Mutations in a minibinder directed at a streptococcal DUF1934 protein

The target was a DUF1934 domain-containing protein from Streptococcus.

Target sequence: MDIHLRNEIDLDGQIEVVDQQFQVEVKEKDGNLYLIYSNDEAEKVVIKCDEEELVMTRFSTPKSIMRFISGKEAIVTIPTPLGIQHFVTDTKRYQLNRSDQSVQLQYELKGLENQQLFASYDLEISWK

Starting binder sequence: QEENEYYTEEEIKELTKQLKKKLKLYIVLKIAIALTPKNAKEAKKLYDEITAIAKKLRRAANQ

Folding the sequences together gives this model.
Amino acid sequence: MDIHLRNEIDLDGQIEVVDQQFQVEVKEKDGNLYLIYSNDEAEKVVIKCDEEELVMTRFSTPKSIMRFISGKEAIVTIPTPLGIQHFVTDTKRYQLNRSDQSVQLQYELKGLENQQLFASYDLEISWK
Amino acid sequence: QEENEYYTEEEIKELTKQLKKKLKLYIVLKIAIALTPKNAKEAKKLYDEITAIAKKLRRAANQ
Repeated sequence: MDIHLRNEIDLDGQIEVVDQQFQVEVKEKDGNLYLIYSNDEAEKVVIKCDEEELVMTRFSTPKSIMRFISGKEAIVTIPTPLGIQHFVTDTKRYQLNRSDQSVQLQYELKGLENQQLFASYDLEISWK
Repeated sequence: QEENEYYTEEEIKELTKQLKKKLKLYIVLKIAIALTPKNAKEAKKLYDEITAIAKKLRRAANQ
């Protein structure tokens, strides 16, 4: 089974498309869907989602945690050379389709203190 | 070339501006979730550049 991730990134009016595919293990427990794969850096990635939110954990050292809550803001944690940094995701649209085996997210990345918009994203994840 | 031991106020301002810009770009790429080989190279380059600028700013703070 393969996971396909396509993200259209809008950075200051310039559009870039990121498109990748990996082998994925799919599990379901207590209404949560788990998508488990290894990225190109050989890091384990776990996506946990339901109809209200998606949480992506990348098992780097230290790990990164990205949370996307339907219609709400969430704090995200990203390791950088300056240490662990916190930012805000603002998820404008979120739709999990269990029958089509896909999730669609439209989200913005914002600074924590001043809510400055850094970029906008249109992410589609599918697994077949 | 030898690394500059003393930084002027203008140089410190420029290094800080570059650090903020490169950090923004790095985070934009990392939160995209998936990276092409090209984007992975770009993120690695940004990581190394941020590291180098941070070292210069730490030295400037001690001068």

All structures and binding changes described here were predicted by computation, not observed in experiments.

The first design put tyrosine in place of Leu19 and arginine in place of Lys30, both in the binder's first helix. Leu19 had touched the target's Leu82, while Lys30 had rested on Ile78 and shared a backbone hydrogen bond with the like-charged Arg58. The pair appeared to compromise predicted binding, so the starting sequence remained the baseline. Tyr19 still reached Leu82, and Arg30 gained a salt bridge to the target's Glu41 but pressed against Arg58. Repulsion there may have contributed, although neither mutation was tested alone.

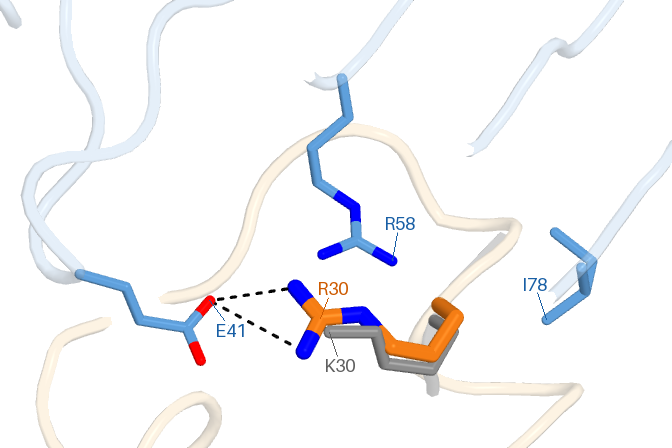
Arginine in place of Lys30 near the target's Glu41, Arg58 and Ile78, with the old side chain gray, the new one orange and target residues blue. These views use one predicted model apiece and draw its polar contacts as dashes; a bond that most other predictions lack is treated as absent in the text.

Next came tryptophan in place of Ile27, also in the first helix, and glutamate in place of Lys30. Ile27 had nestled among the target's Ile78, Phe87 and Leu109. Modelled binding showed a loss relative to the baseline. Glu30 formed a salt bridge with Arg58, and Trp27 reached the target's Gln85 and Phe118 but left Leu109. The indole may have been too large, and complementary charge at position 30 did not secure a gain.

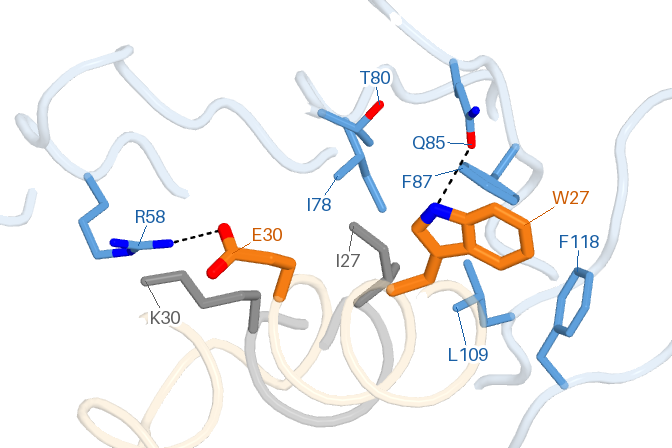
Tryptophan in place of Ile27 and glutamate in place of Lys30, with the target's Arg58, Ile78, Gln85 and Phe87.

Another design combined threonine in place of Leu35, in the binder's loop, with tyrosine in place of Ile50, in its second helix. Leu35 had made a backbone hydrogen bond with the target's Gln20, and Ile50 had touched Pro81 and Leu82. Against the baseline, this design ranked far lower for predicted binding. It could not be placed reliably on the target, leaving no contacts to explain the loss.

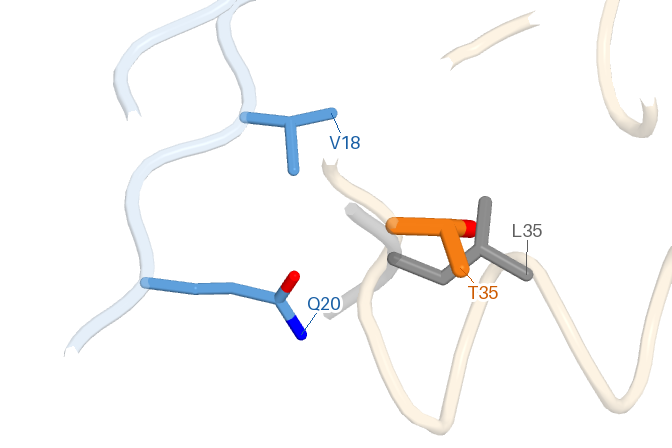
Threonine in place of Leu35, with the target's Val18 and Gln20.

Alanine in place of Ile27 shortened the side chain that had met the target's Ile78, Phe87 and Leu109. The mutation appeared to boost predicted binding and entered the baseline. Ala27 touched only Phe87, and the binder's Lys24 lost its salt bridge to the target's Asp12. However, the binder's Leu23 and Tyr26 newly reached Leu82 and Ile78, respectively, suggesting that less bulk let the helix settle better.

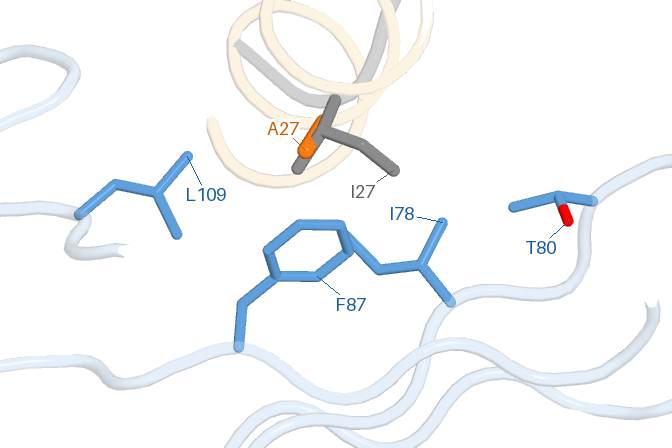
Alanine in place of Ile27, with the target's Ile78, Phe87 and Leu109.

Glutamine in place of Lys30 removed the positive charge beside the target's Arg58. The computed result for binding was parity with the baseline, and lysine stayed. Gln30 preserved the backbone hydrogen bond and the contact with Ile78, so the neighboring like charges had apparently cost little.

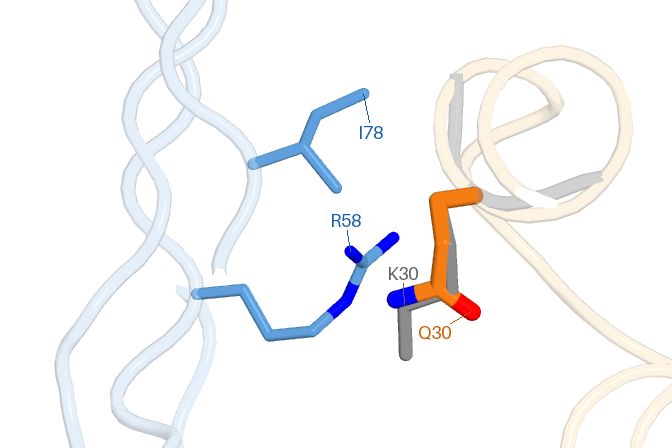
Glutamine in place of Lys30, with the target's Arg58 and Ile78.

Valine in place of Ala34 was then paired with leucine in place of Tyr47. Ala34, in the loop, had touched the target's Gln20, and Tyr47, in the second helix, had lain against Thr80 and Pro81. The design ranked below the baseline for predicted binding. Val34 added contacts with the target's Leu5 and Val18, but Leu47 held only Pro81. Losing the broad aromatic surface may have outweighed the additions.

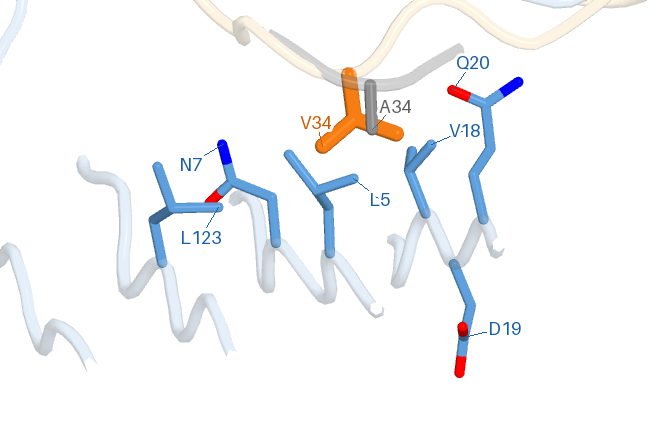
Valine in place of Ala34, with the target's Leu5, Val18 and Gln20.

Methionine in place of Leu25 altered a first-helix residue that had only grazed the target's Leu11. It appeared neutral for predicted binding and was not retained. Met25 met Leu11 more fully, but this contact was probably too peripheral to matter.

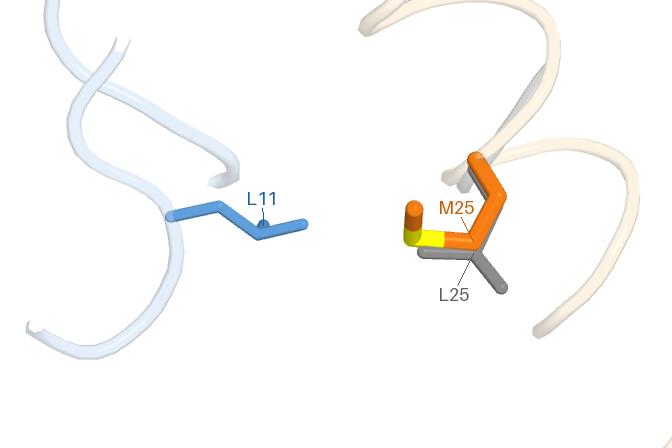
Methionine in place of Leu25, with the target's Leu11.

Tryptophan in place of Val28 enlarged a first-helix residue that had sat among the target's Leu11, Phe118 and Ala119 and shared a backbone hydrogen bond with Tyr121. Modelled binding fell far below the baseline. No dependable arrangement of the complex emerged, plausibly because an indole could not fit where valine had lain against the target's strands.

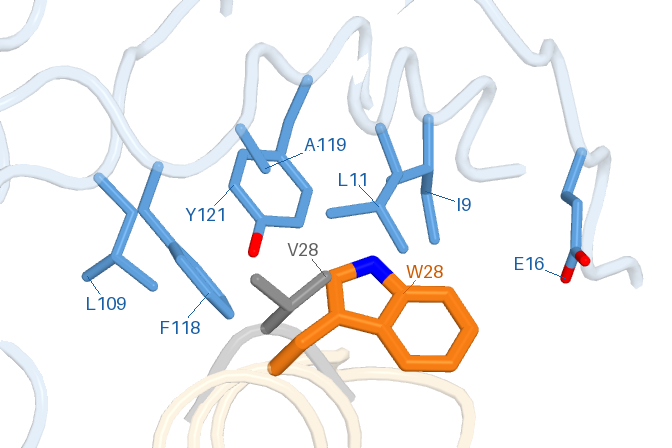
Tryptophan in place of Val28, with the target's Leu11, Phe118, Ala119 and Tyr121.

Phenylalanine in place of Leu25 returned to the position that skimmed the target's Leu11. This design ranked about level with the baseline for predicted binding, and leucine stayed. Like methionine, the ring made fuller contact with Leu11, again suggesting that extra nonpolar surface here earned little.

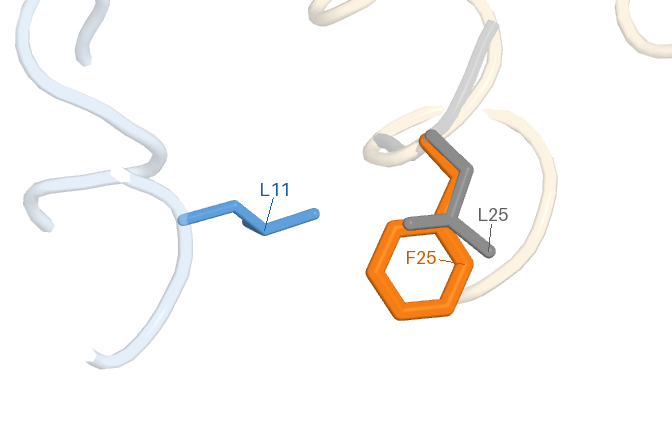
Phenylalanine in place of Leu25, with the target's Leu11.

Tryptophan in place of Lys30 brought a large ring to the site beside the target's Arg58 and Ile78. Predicted binding appeared essentially unchanged, and the baseline stood. Trp30 gave up the bond with Arg58, kept Ile78, touched the target's Pro79 and hydrogen-bonded to Ser64. The position seemed open enough to exchange one set of contacts for another.

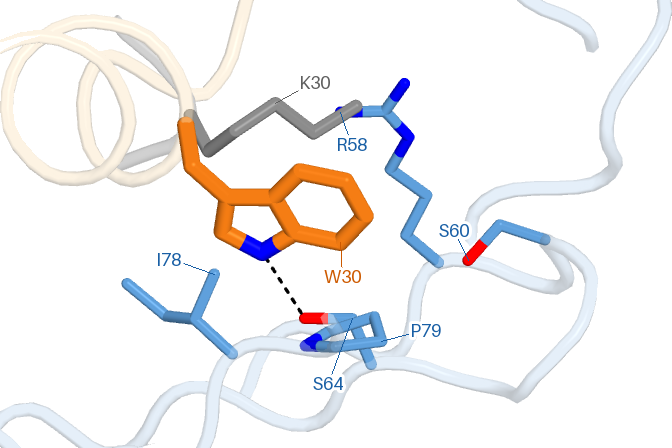
Tryptophan in place of Lys30, with the target's Arg58, Ser64, Ile78 and Pro79.

Lysine in place of Tyr26 was combined with isoleucine in place of Thr51. From the first helix, Tyr26 had covered the target's Ile78 and Thr80; from the second, Thr51 had touched Pro81. The computed outcome was a large loss of binding relative to the baseline, and the binder's placement became uncertain. Trading a ring for a charge beside nonpolar Ile78 was a plausible cause, but the two mutations were not separated.

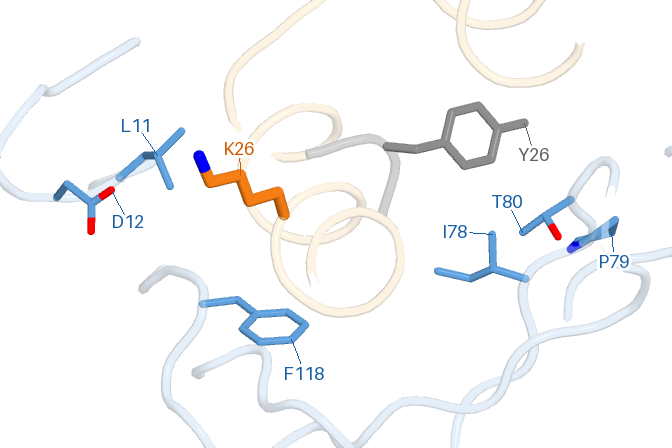
Lysine in place of Tyr26, laid onto the earlier design's pose, with the target's Ile78, Pro79 and Thr80.

Glutamine in place of Tyr47 removed the ring that had spanned the target's Thr80 and Pro81. The design ranked lower than the baseline for predicted binding. Like leucine earlier, Gln47 touched only Pro81. Aromatic rings often stack well on proline, and this target loop seemed to prefer one.

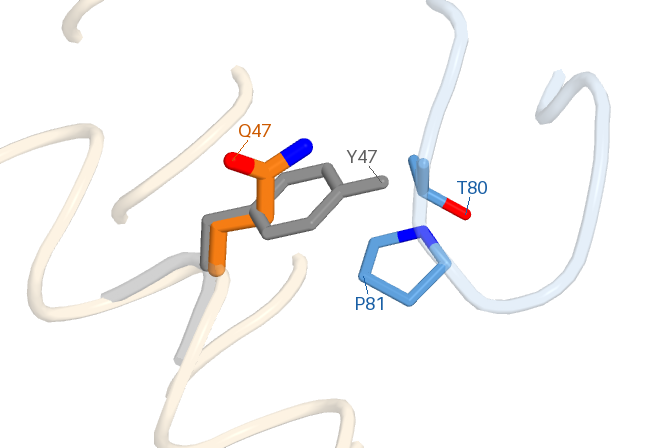
Glutamine in place of Tyr47, with the target's Thr80 and Pro81.

Methionine in place of Asn39, early in the second helix, replaced a residue that had hydrogen-bonded to the target's Glu16. The mutation appeared to strengthen predicted binding and joined the baseline. Met39 only brushed the target's Ile9 and Val18, too little to explain the gain. The benefit may have been indirect: the binder's Lys24 regained its salt bridge to Asp12, and the loop traded partners, with the binder's Ala34 reaching Val18 and Ala32 bonding to Arg58 instead of Asn7.

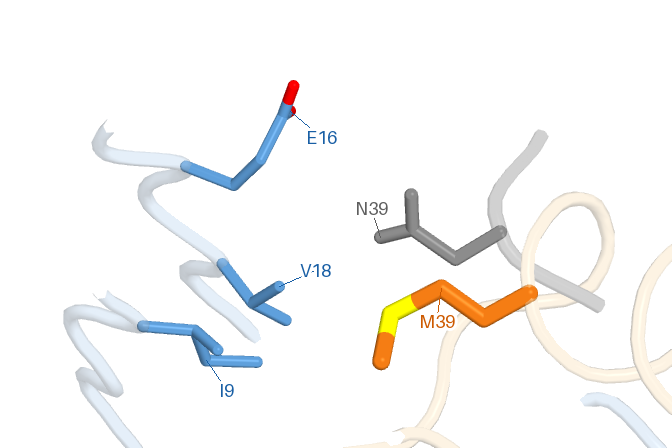
Methionine in place of Asn39, with the target's Ile9, Glu16 and Val18.

Tryptophan in place of Tyr47 enlarged the ring lying on the target's Thr80 and Pro81. Modelled binding came out on a par with the baseline, which was left unchanged. Trp47 kept both contacts, consistent with either aromatic residue covering this loop adequately.

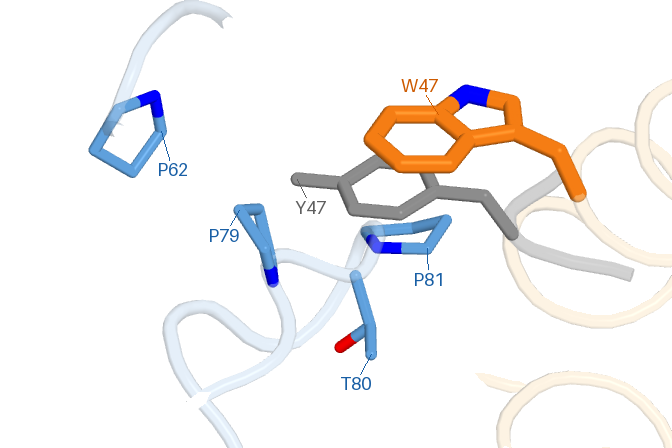
Tryptophan in place of Tyr47, with the target's Thr80 and Pro81.

Leucine in place of Lys24 changed a first-helix residue that had paired with the target's Asp12 and leaned on Phe118. Compared with the baseline, the design ranked lower for predicted binding. Leu24 kept Phe118 but could not form the salt bridge, and the binder's loop contacts shifted too. The charge probably helped, although an earlier design had improved while losing this bridge.

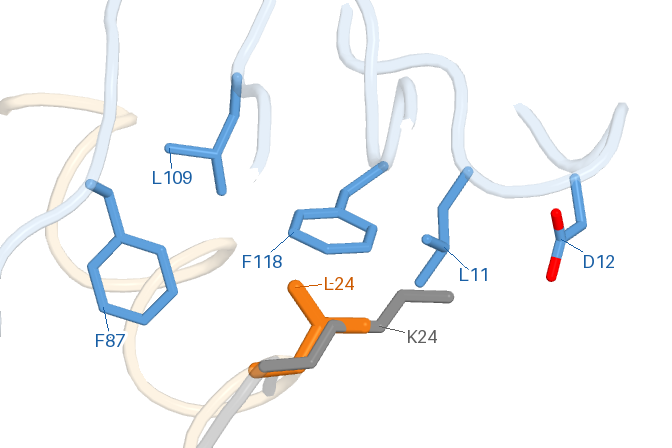
Leucine in place of Lys24, with the target's Asp12 and Phe118.

Proline in place of Ala34 was next combined with tryptophan in place of Tyr47. Ala34 had by now been touching the target's Val18, and Tyr47 still lay on Thr80 and Pro81. The pair appeared to improve predicted binding, and both were carried forward. Pro34 met the target's Leu5, Val18 and Gln20, Trp47 additionally reached Pro62, and the binder's Ile33 gained a backbone hydrogen bond with Asn7. Since tryptophan alone had been neutral, the gain probably depended on proline, by itself or in concert with the larger ring. Valine had reached the same three residues, but proline may also have stiffened the loop in a suitable shape.

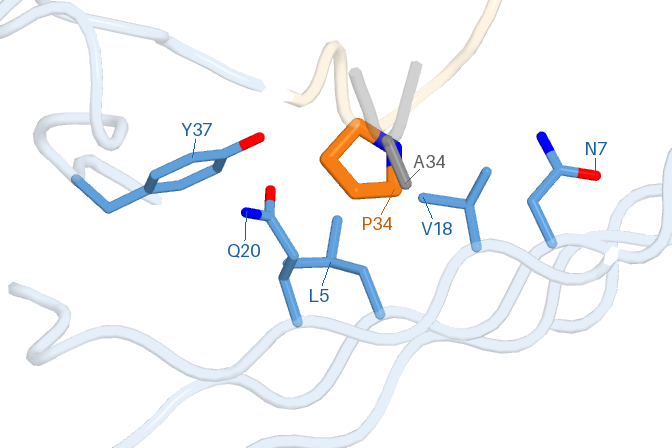
Proline in place of Ala34, with the target's Leu5, Val18 and Gln20.

Alanine in place of Thr51 trimmed a side chain adjoining the target's Pro81. Computed binding matched the baseline, and threonine stayed. Ala51 still touched Pro81, suggesting that the hydroxyl was dispensable.

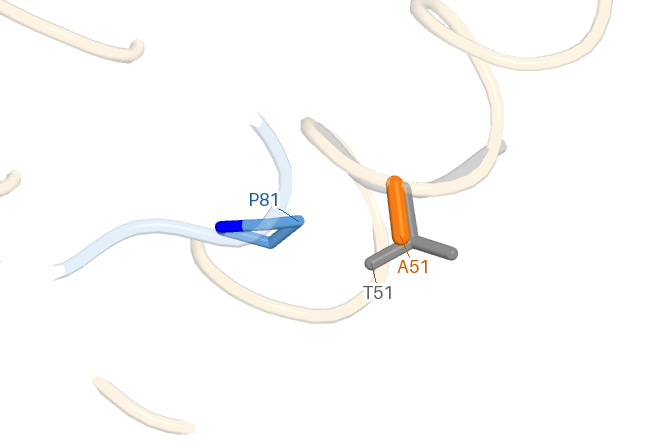
Alanine in place of Thr51, with the target's Pro81.

Phenylalanine in place of Leu19 was paired with serine in place of Ile33. Leu19 had touched the target's Leu82, while Ile33, in the loop, had bonded to Asn7 and filled a pocket of Met56, Met66, Phe68 and Leu123. The design ranked below the baseline for predicted binding. Phe19 kept its contact and Ser33 kept the backbone bond, but only Met56 remained of the pocket contacts. Underfilling this hydrophobic site was the likelier cause, though not an isolated one.

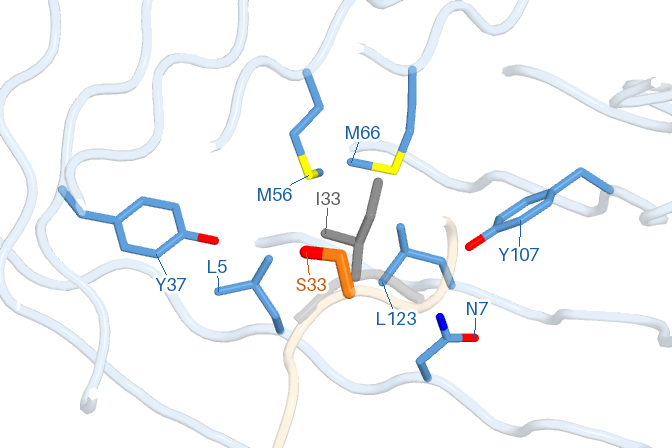
Serine in place of Ile33, with the target's Asn7, Met56, Met66 and Leu123.

The best design overall carried alanine in place of Ile27, proline in place of Ala34, methionine in place of Asn39 and tryptophan in place of Tyr47. Its predicted binding ranked far above that of the starting binder, and its interface was modelled with confidence.

Final binder sequence: QEENEYYTEEEIKELTKQLKKKLKLYAVLKIAIPLTPKMAKEAKKLWDEITAIAKKLRRAANQ

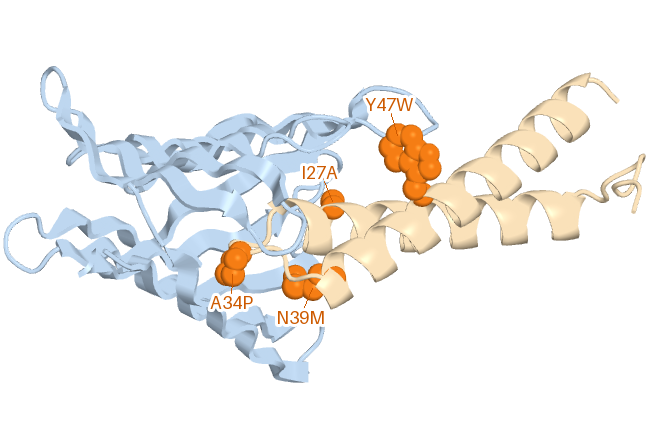
The final complex, with the target pale blue, the binder pale orange and the side chains that differ from the start shown as orange spheres.

The predictions favored a binder that laid compact nonpolar side chains against the target's strands: alanine at 27 facing Phe87, valine at 28 beside Leu11 and Ala119, and isoleucine at 33 in the pocket around Met56 and Phe68. The binder's Ile31, never mutated, sat among the target's Met66, Tyr107, Leu109 and Tyr121. Proline at 34 and methionine at 39 suited the region near the target's Val18, and lysine at 24 complemented Asp12. The target's stretch from Ile78 to Leu82 was best covered by an aromatic residue at 47, supported by the binder's Tyr26 and Ile50.

The predictions argued against bulk at 28, loss of the ring at 47 and loss of the charge at 24. More tentatively, because they came in pairs, they disfavored tryptophan at 27, serine at 33, lysine at 26, and threonine at 35 with tyrosine at 50. Single mutations at 25, 30 and 51 were tolerated but brought no predicted gain, even when they added contacts.